Nanobody variants against an archaeal flavodoxin-like protein

The target is a flavodoxin-like domain-containing protein from Archaea, possibly just one domain of it: MKVLIVYYTKYGNTEKVANLIAEGITSVDEHEVTVKNVKKIQLKKEDSYDLLLIGSPNHFGRHVGSIKKFINKLPKSQLRVNAYAVFDTYITADFEKAVKKMEEQISEVLPELTKANPGLSIKVEGTGTSKGPIVKEDLPKCQKFGIKLVQG

The starting binder is a nanobody of 121 residues: EVQLVESGGGLVQPGGSLRLSCAASGFIFRFRIMSWVRQAPGKGLEWIGRIDGGGDTYYNPSLKSLVTISRDNSKNTLYLQMNSLRAEDTATYYCATMRFRLGTGKPKYYWGQGTTVTVSS

Here is the predicted structure of the unmutated complex.
């Protein structure tokens, strides 16, 4: 399986989630994972993937603008992908809010793209900001999510 | 290489029921939207419905009371359950999938060979 993970991170926590998901995927059989910051990805150069993962911190109940712009560009890109899943990082009571907003946007712009799994929402410690670290009870969920995605 | 093989067709009496199967290989089945279409003799293709990887179904409104689409992702198999069959349901039934290609608006479709259902009064 070939997996592309695209994320934005402000304080490194969403990047850590992306890397832990990748570790879960590569822990099971021979899979290829490419992990890219949304600001460094070039959609014109990206090939075929079986699975696209998109990750964003929660900012004000939604995913960040750079991830919103990335999702809006997907219908016009040459990227070949059959399925997606999303993940967020959040503080306080914002569980799954950015996940739900990303899923809503993807279903609007790519209604034929299959959601491979419910989104992953990972709590981060912080007051007013998501500086971290990731709460300890949520860390194992990242690798388990990666394993689940490739095992089905 | 994508392969789709339909089975379970045959002769059935009016009012009867039939379950068709589609065996899939050469792709990650759970990641694909799967569809059923049919073609009655001398007519064009009629879309029956689709099912996404998570099991959500969408049906042709004129057929929704007749059919149920399901899938077993562990067996790479798509199903079409048909009930209360009538003579007008006589057709060749095909399963289909598409490779979703972003940005082109031209999906690549893959079709099975079809299985024939005859409803004879």
């Amino acid at each position: 399986m070939k997996v592309l993970i695209v994320y934005y991170t402000k304080y490194g926590n969403t990047e850590k989630v992306a890397n832990l998901i990748a570790e879960g995927i590569t822990s099971v059989d021979e899979h290829e994972v490419t992990v890219k910051n949304v600001k460094k990805i070039q959609l014109k150069k990206e090939d075929s993937y079986d699975l696209l993962l998109i990750g964003s911190p929660n900012h004000f109940g939604r995913h960040v603008g750079s991830i919103k712009k990335f999702i809006n560009k997907l219908p016009k890109s040459q990227l070949r992908v059959n399925a997606y899943a999303v993940f967020d990082t959040y503080i306080t009571a914002d569980f799954e809010k950015a996940v739900k907003k990303m899923e809503e946007q993807i279903s609007e712009v790519l209604p034929e793209l299959t959601k491979a799994n419910p989104g992953l929402s990972i709590k981060v410690e912080g007051t007013g900001t998501s500086k971290g670290p990731i709460v300890k009870e949520d860390l194992p969920k990242c690798q388990k999510f990666g394993i689940k995605l490739v095992q089905g | 290489e994508v392969q789709l093989v339909e089975s379970g067709g045959g002769l059935v009496q009016p009012g009867g029921s039939l379950r068709l199967s589609c065996a899939a290989s050469g792709f990650i089945f759970r990641f694909r939207i799967m569809s059923w279409v049919r073609q009655a003799p001398g007519k064009g293709l009629e879309w029956i419905g689709r099912i996404d990887g998570g099991g959500d179904t969408y049906y042709n409104p004129s057929l929704k009371s007749l059919v149920t689409i399901s899938r077993d992702n562990s067996k790479n198999t798509l199903y079409l359950q048909m009930n209360s069959l009538r003579a007008e349901d006589t057709a060749t039934y095909y399963c289909a999938t598409m490779r979703f290609r972003l940005g082109t608006g031209k999906p690549k479709y893959y079709w099975g060979q079809g299985t024939t259902v005859t409803v004879s009064s």

The site spans the target's two ends, around M1 and V150, and the stretches S48 to L51, L74 to A83 and L110 to A116. The nanobody meets it with its three binding loops, CDR1, CDR2 and CDR3. Numbering runs sequentially along each chain and follows no antibody scheme.

All structures and outcomes here come from computer predictions, and none has been measured. Each variant is built on the best design so far, called the reference, and compared with it.

Swapping F to W or Y is a common conservative change in proteins, and the first variant has F to Y at position 31. There is reason to expect much weaker binding. In CDR1, F31 nestles among the target's M1, D50, L51, A83 and A116, and its backbone hydrogen bonds to T114. With tyrosine, the nanobody cannot be placed reliably, perhaps because this largely nonpolar pocket has no room or partner for a hydroxyl. F31 stays.

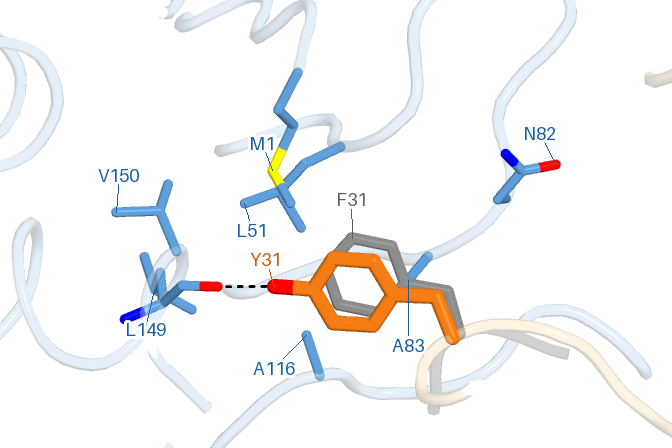
F to Y at position 31, with the old side chain gray, the new one orange and target residues including M1, L51, A83 and A116 blue. Here and below, any dashes link polar atoms that lie close in one sampled model; the text counts only contacts that most of the models share.

With L to F at position 102, the variant is predicted to roughly match the reference. This CDR3 leucine lies against the target's L74, L79, V81 and L110 and makes a backbone hydrogen bond with L79. Phenylalanine keeps all of that and also reaches L113. The greasy patch seems to accept either side chain, and the reference keeps leucine.

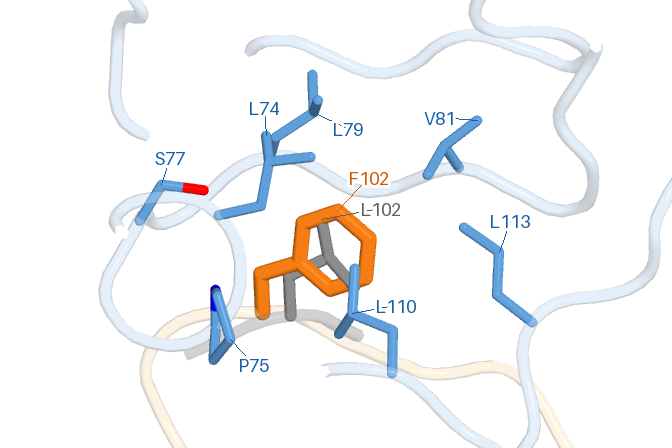
L to F at position 102, with target residues L74, L79, V81, L110 and L113.

Together, R to I at position 30 and F to L at position 100 are predicted to reduce affinity sharply. The binder's R30 hydrogen bonds to the target backbone at L149 and V150, while F100 rests on the target's L110 and E112. The variant has no dependable binding geometry. Isoleucine cannot supply arginine's hydrogen bonds and leucine offers less surface than a ring, so either could be responsible. Neither is kept.

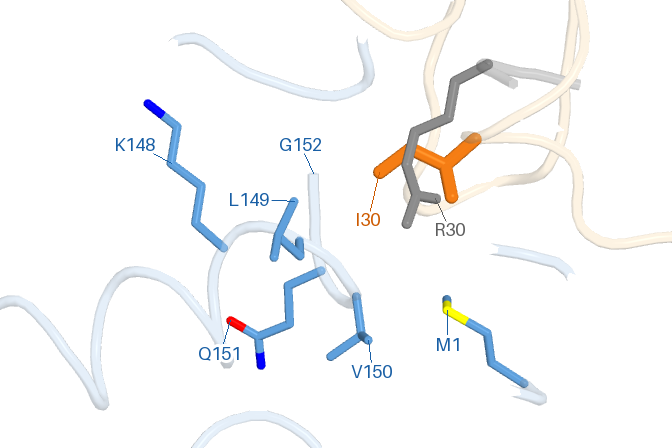
R to I at position 30, with target residues M1 and K148 to G152.

We can expect D to L at position 52 to make binding much stronger. The CDR2 aspartate only grazes the target's T114, whereas leucine packs against the target's E112. A plausible reading is that the swap removes a negative charge near that glutamate and gives the carbon part of its side chain a nonpolar neighbor. This variant becomes the reference.

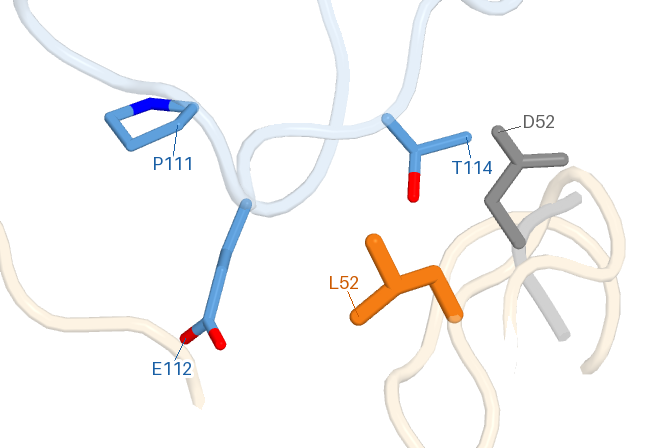
D to L at position 52, with target residues P111, E112 and T114.

R to H at position 32 comes out about level with the reference in the predictions. Arginine only brushes the target's N82 here, and the compact histidine ring sits more snugly against it. That closer fit brings no clear benefit, so R32 remains.

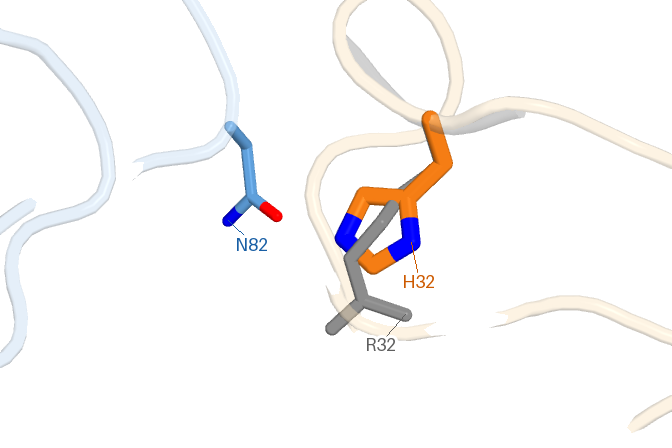
R to H at position 32, with target residue N82.

For R to E at position 99, the predicted effect is higher affinity. Both CDR3 side chains make only glancing contact with the target's N82, so direct contacts do not explain the gain. Charge may: in the starting design, R99 lies near the target's R80, and glutamate would turn repulsion into attraction. E99 joins L52 in the reference.

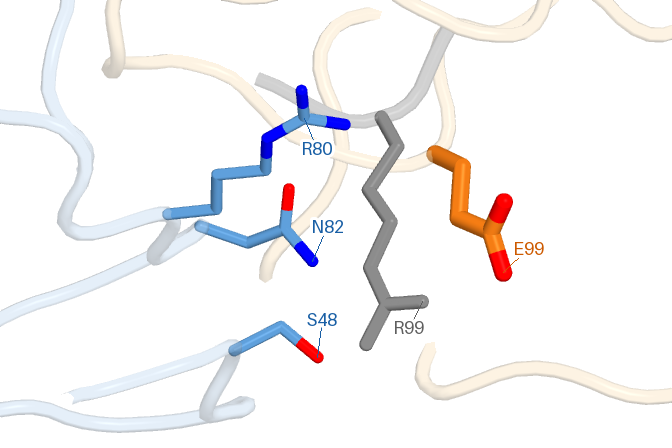
R to E at position 99, with target residues S48, R80 and N82.

Combining R to V at position 50 with L to Y at position 52 is expected to make binding much weaker. Valine gives up R50's salt bridge to the target's E112, although tyrosine still leans on that glutamate. The binder's G53 also loses its backbone hydrogen bond to the target's T114. A new salt bridge from E99 to the target's R80, and packing of F100 against E112, do not compensate. Lost charge pairing and added bulk are both possible causes, and both swaps are dropped.

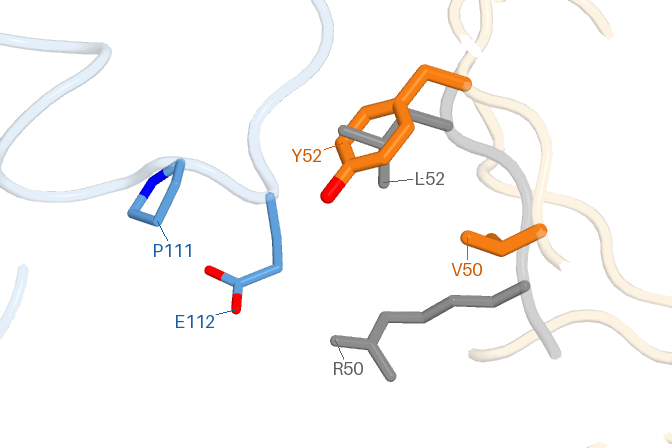
R to V at position 50 and L to Y at position 52, with target residues P111 and E112.

The variant with L to Q at position 52 and T to E at position 104 is predicted to underperform the reference. Glutamine merely skims the target's P111 and E112, giving up leucine's packing. In CDR3, threonine's light contact with the target's K76, S77 and Q78 shrinks to Q78 alone. Looser packing at 52 could explain the decline, but the two effects cannot be separated. The reference is unchanged.

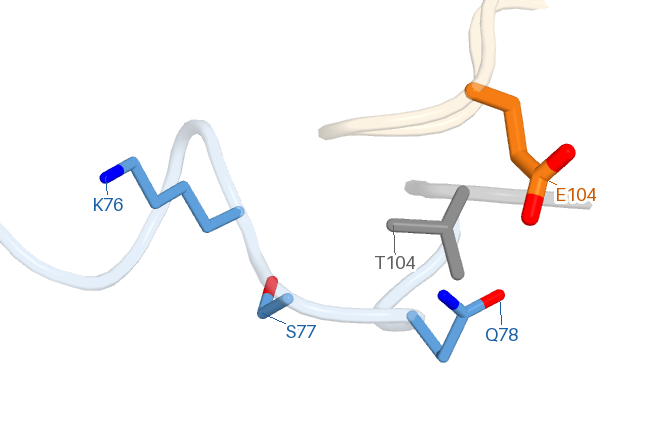
T to E at position 104, with target residues K76, S77 and Q78.

F to D at position 31 brings a large predicted loss of affinity. No convincing complex emerges once the ring lying against the target's M1, L51, A83 and A116 is gone. Aspartate is probably too small and too polar for this pocket, and it would put a negative charge near the target's D50. The swap is discarded.

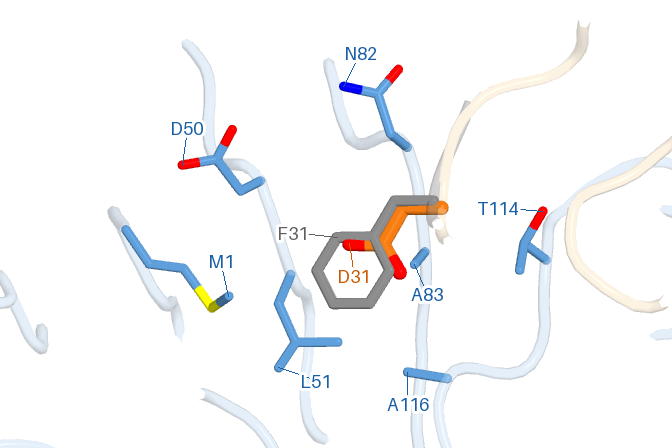
F to D at position 31, overlaid on the reference pose, with target residues M1, D50, L51, A83 and A116.

There is reason to expect that F to Y at position 100 leaves binding about as strong as before. In the current reference, F100 lies against the target's S48 and R80. Tyrosine instead settles on L110, E112 and L113, with its backbone hydrogen bonding to V81 and N82, and the binder's G103 gains a backbone bond to the target's S77. The loop appears to trade one workable arrangement for another. F100 is retained.

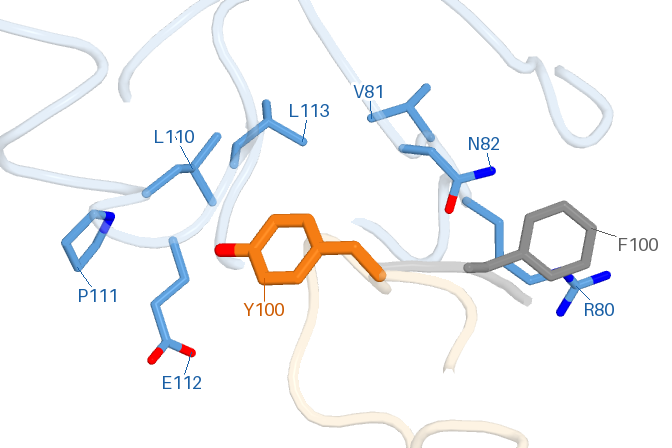
F to Y at position 100, with target residues R80 to N82 and L110 to L113.

Set against the reference, F to R at position 31 is predicted to fall far short. Phenylalanine's seat between the target's M1, L51, A83 and A116 gives way to an uncertain placement of the whole nanobody. Arginine has plenty of bulk, but its charged tip is likely costly to bury there. The reference keeps F31.

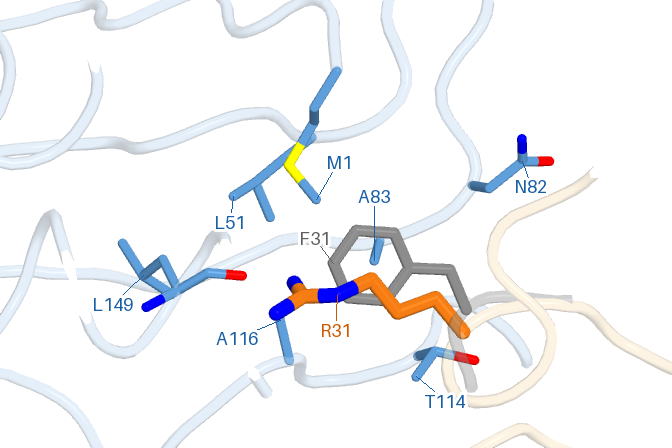
F to R at position 31, overlaid on the reference pose, with target residues M1, L51, A83 and A116.

E to H at position 99 lowers the predicted affinity. Glutamate hardly touches the target's N82, while histidine hydrogen bonds to S48 and rests against R80. The binder's R101 and G103 also gain hydrogen bonds to the target's Q78 and S77, respectively. Added contacts do not account for a worse result, but losing a negative charge near R80 could, which fits arginine's poorer showing too. E99 stays.

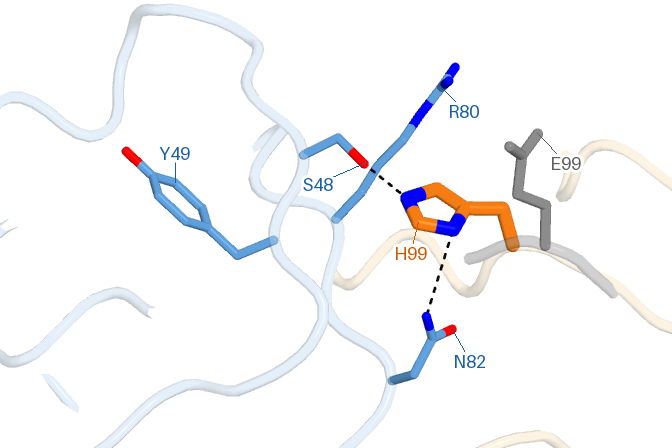
E to H at position 99, with target residues S48, Y49, R80 and N82.

We can expect F to P at position 31 to weaken binding greatly, and the model finds no trustworthy fit. Proline lacks the aromatic ring that fills the target's pocket. It also constrains the backbone and has no amide hydrogen, which may disturb the bond to the target's T114. This swap is not carried forward.

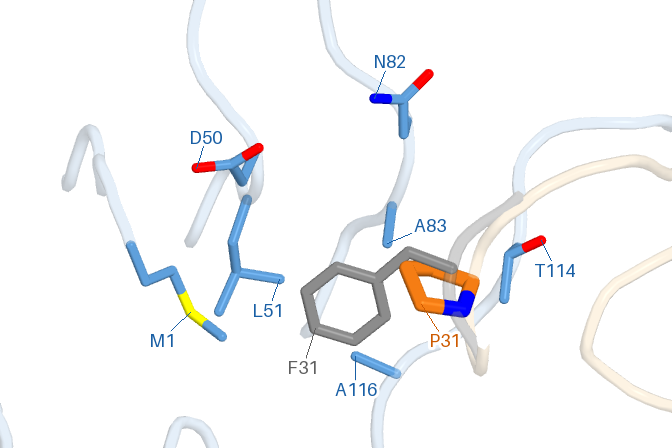
F to P at position 31, overlaid on the reference pose, with target residues M1, L51, A83, T114 and A116.

With G to K at position 103, the variant is predicted to trail the reference. Glycine passes lightly over the target's S77, L79 and R80, while lysine presses against S77 and Q78. These contacts offer no clear explanation, though CDR3 may need glycine's flexibility to turn here. G103 is kept.

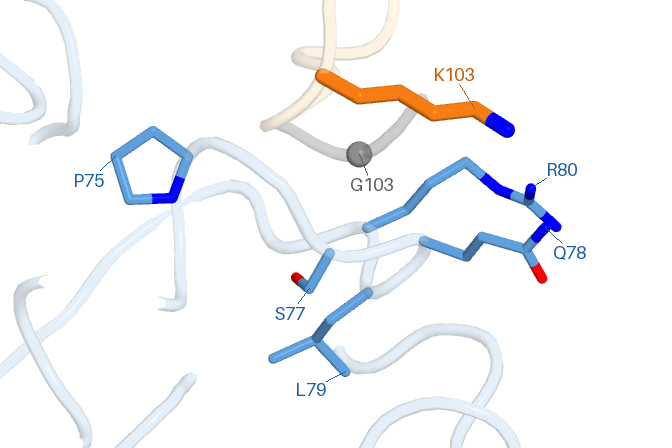
G to K at position 103, with target residues P75 and S77 to R80.

Pairing R to H at position 32 with R to Y at position 101 is predicted to enhance affinity. H32 keeps arginine's contact with the target's N82 and adds a hydrogen bond to it. Y101 preserves backbone bonds to the target's V81 and N82, exchanges a salt bridge with E112 for a hydrogen bond to that residue's backbone, and extends its packing to L113. Nearby, F100 gains contact with the target's V81, and L102 stops packing against the target's L79. Histidine alone makes little difference on an earlier reference, which points toward tyrosine or the combination, but Y101 is not tested alone. Both swaps are kept.

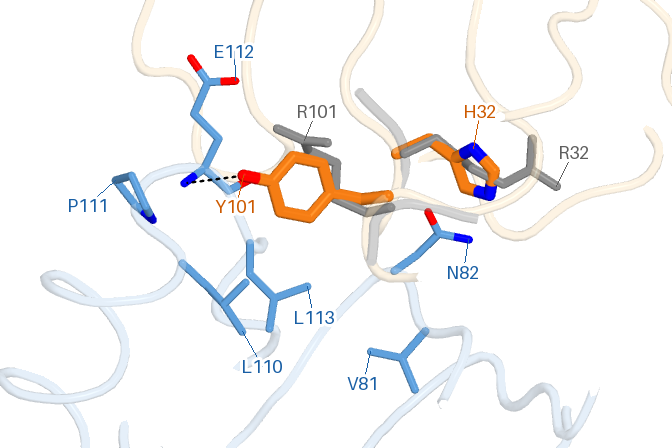
R to H at position 32 and R to Y at position 101, with target residues V81, N82 and L110 to L113.

The best design overall carries H32, L52, E99 and Y101. It has a confidently modelled interface and is predicted to bind far better than the start: EVQLVESGGGLVQPGGSLRLSCAASGFIFRFHIMSWVRQAPGKGLEWIGRILGGGDTYYNPSLKSLVTISRDNSKNTLYLQMNSLRAEDTATYYCATMEFYLGTGKPKYYWGQGTTVTVSS

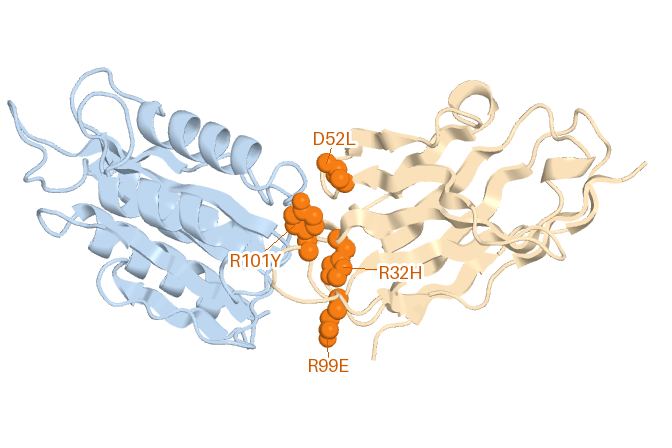
The whole final complex, with the target pale blue, the binder pale orange and side chains that differ from the start as orange spheres.

In CDR1, the predictions favor phenylalanine at position 31, filling the target pocket of M1, L51, A83 and A116. Tyrosine, aspartate, arginine and proline all fare far worse. Beside it, the best design has R30 bonding to the target's C-terminal backbone and H32 bonding to N82, though neither is shown to be essential by itself.

In CDR2, they favor nonpolar leucine over aspartate at position 52, alongside the positive R50, both engaging the target's E112. In CDR3, they favor a negative charge at 99, phenylalanine or tyrosine at 100, tyrosine at 101 when paired with H32, and leucine or phenylalanine at 102 for the target patch of L74, V81 and L110. Arginine or histidine at 99 and lysine in place of G103 are best avoided, even where they seem to add contacts.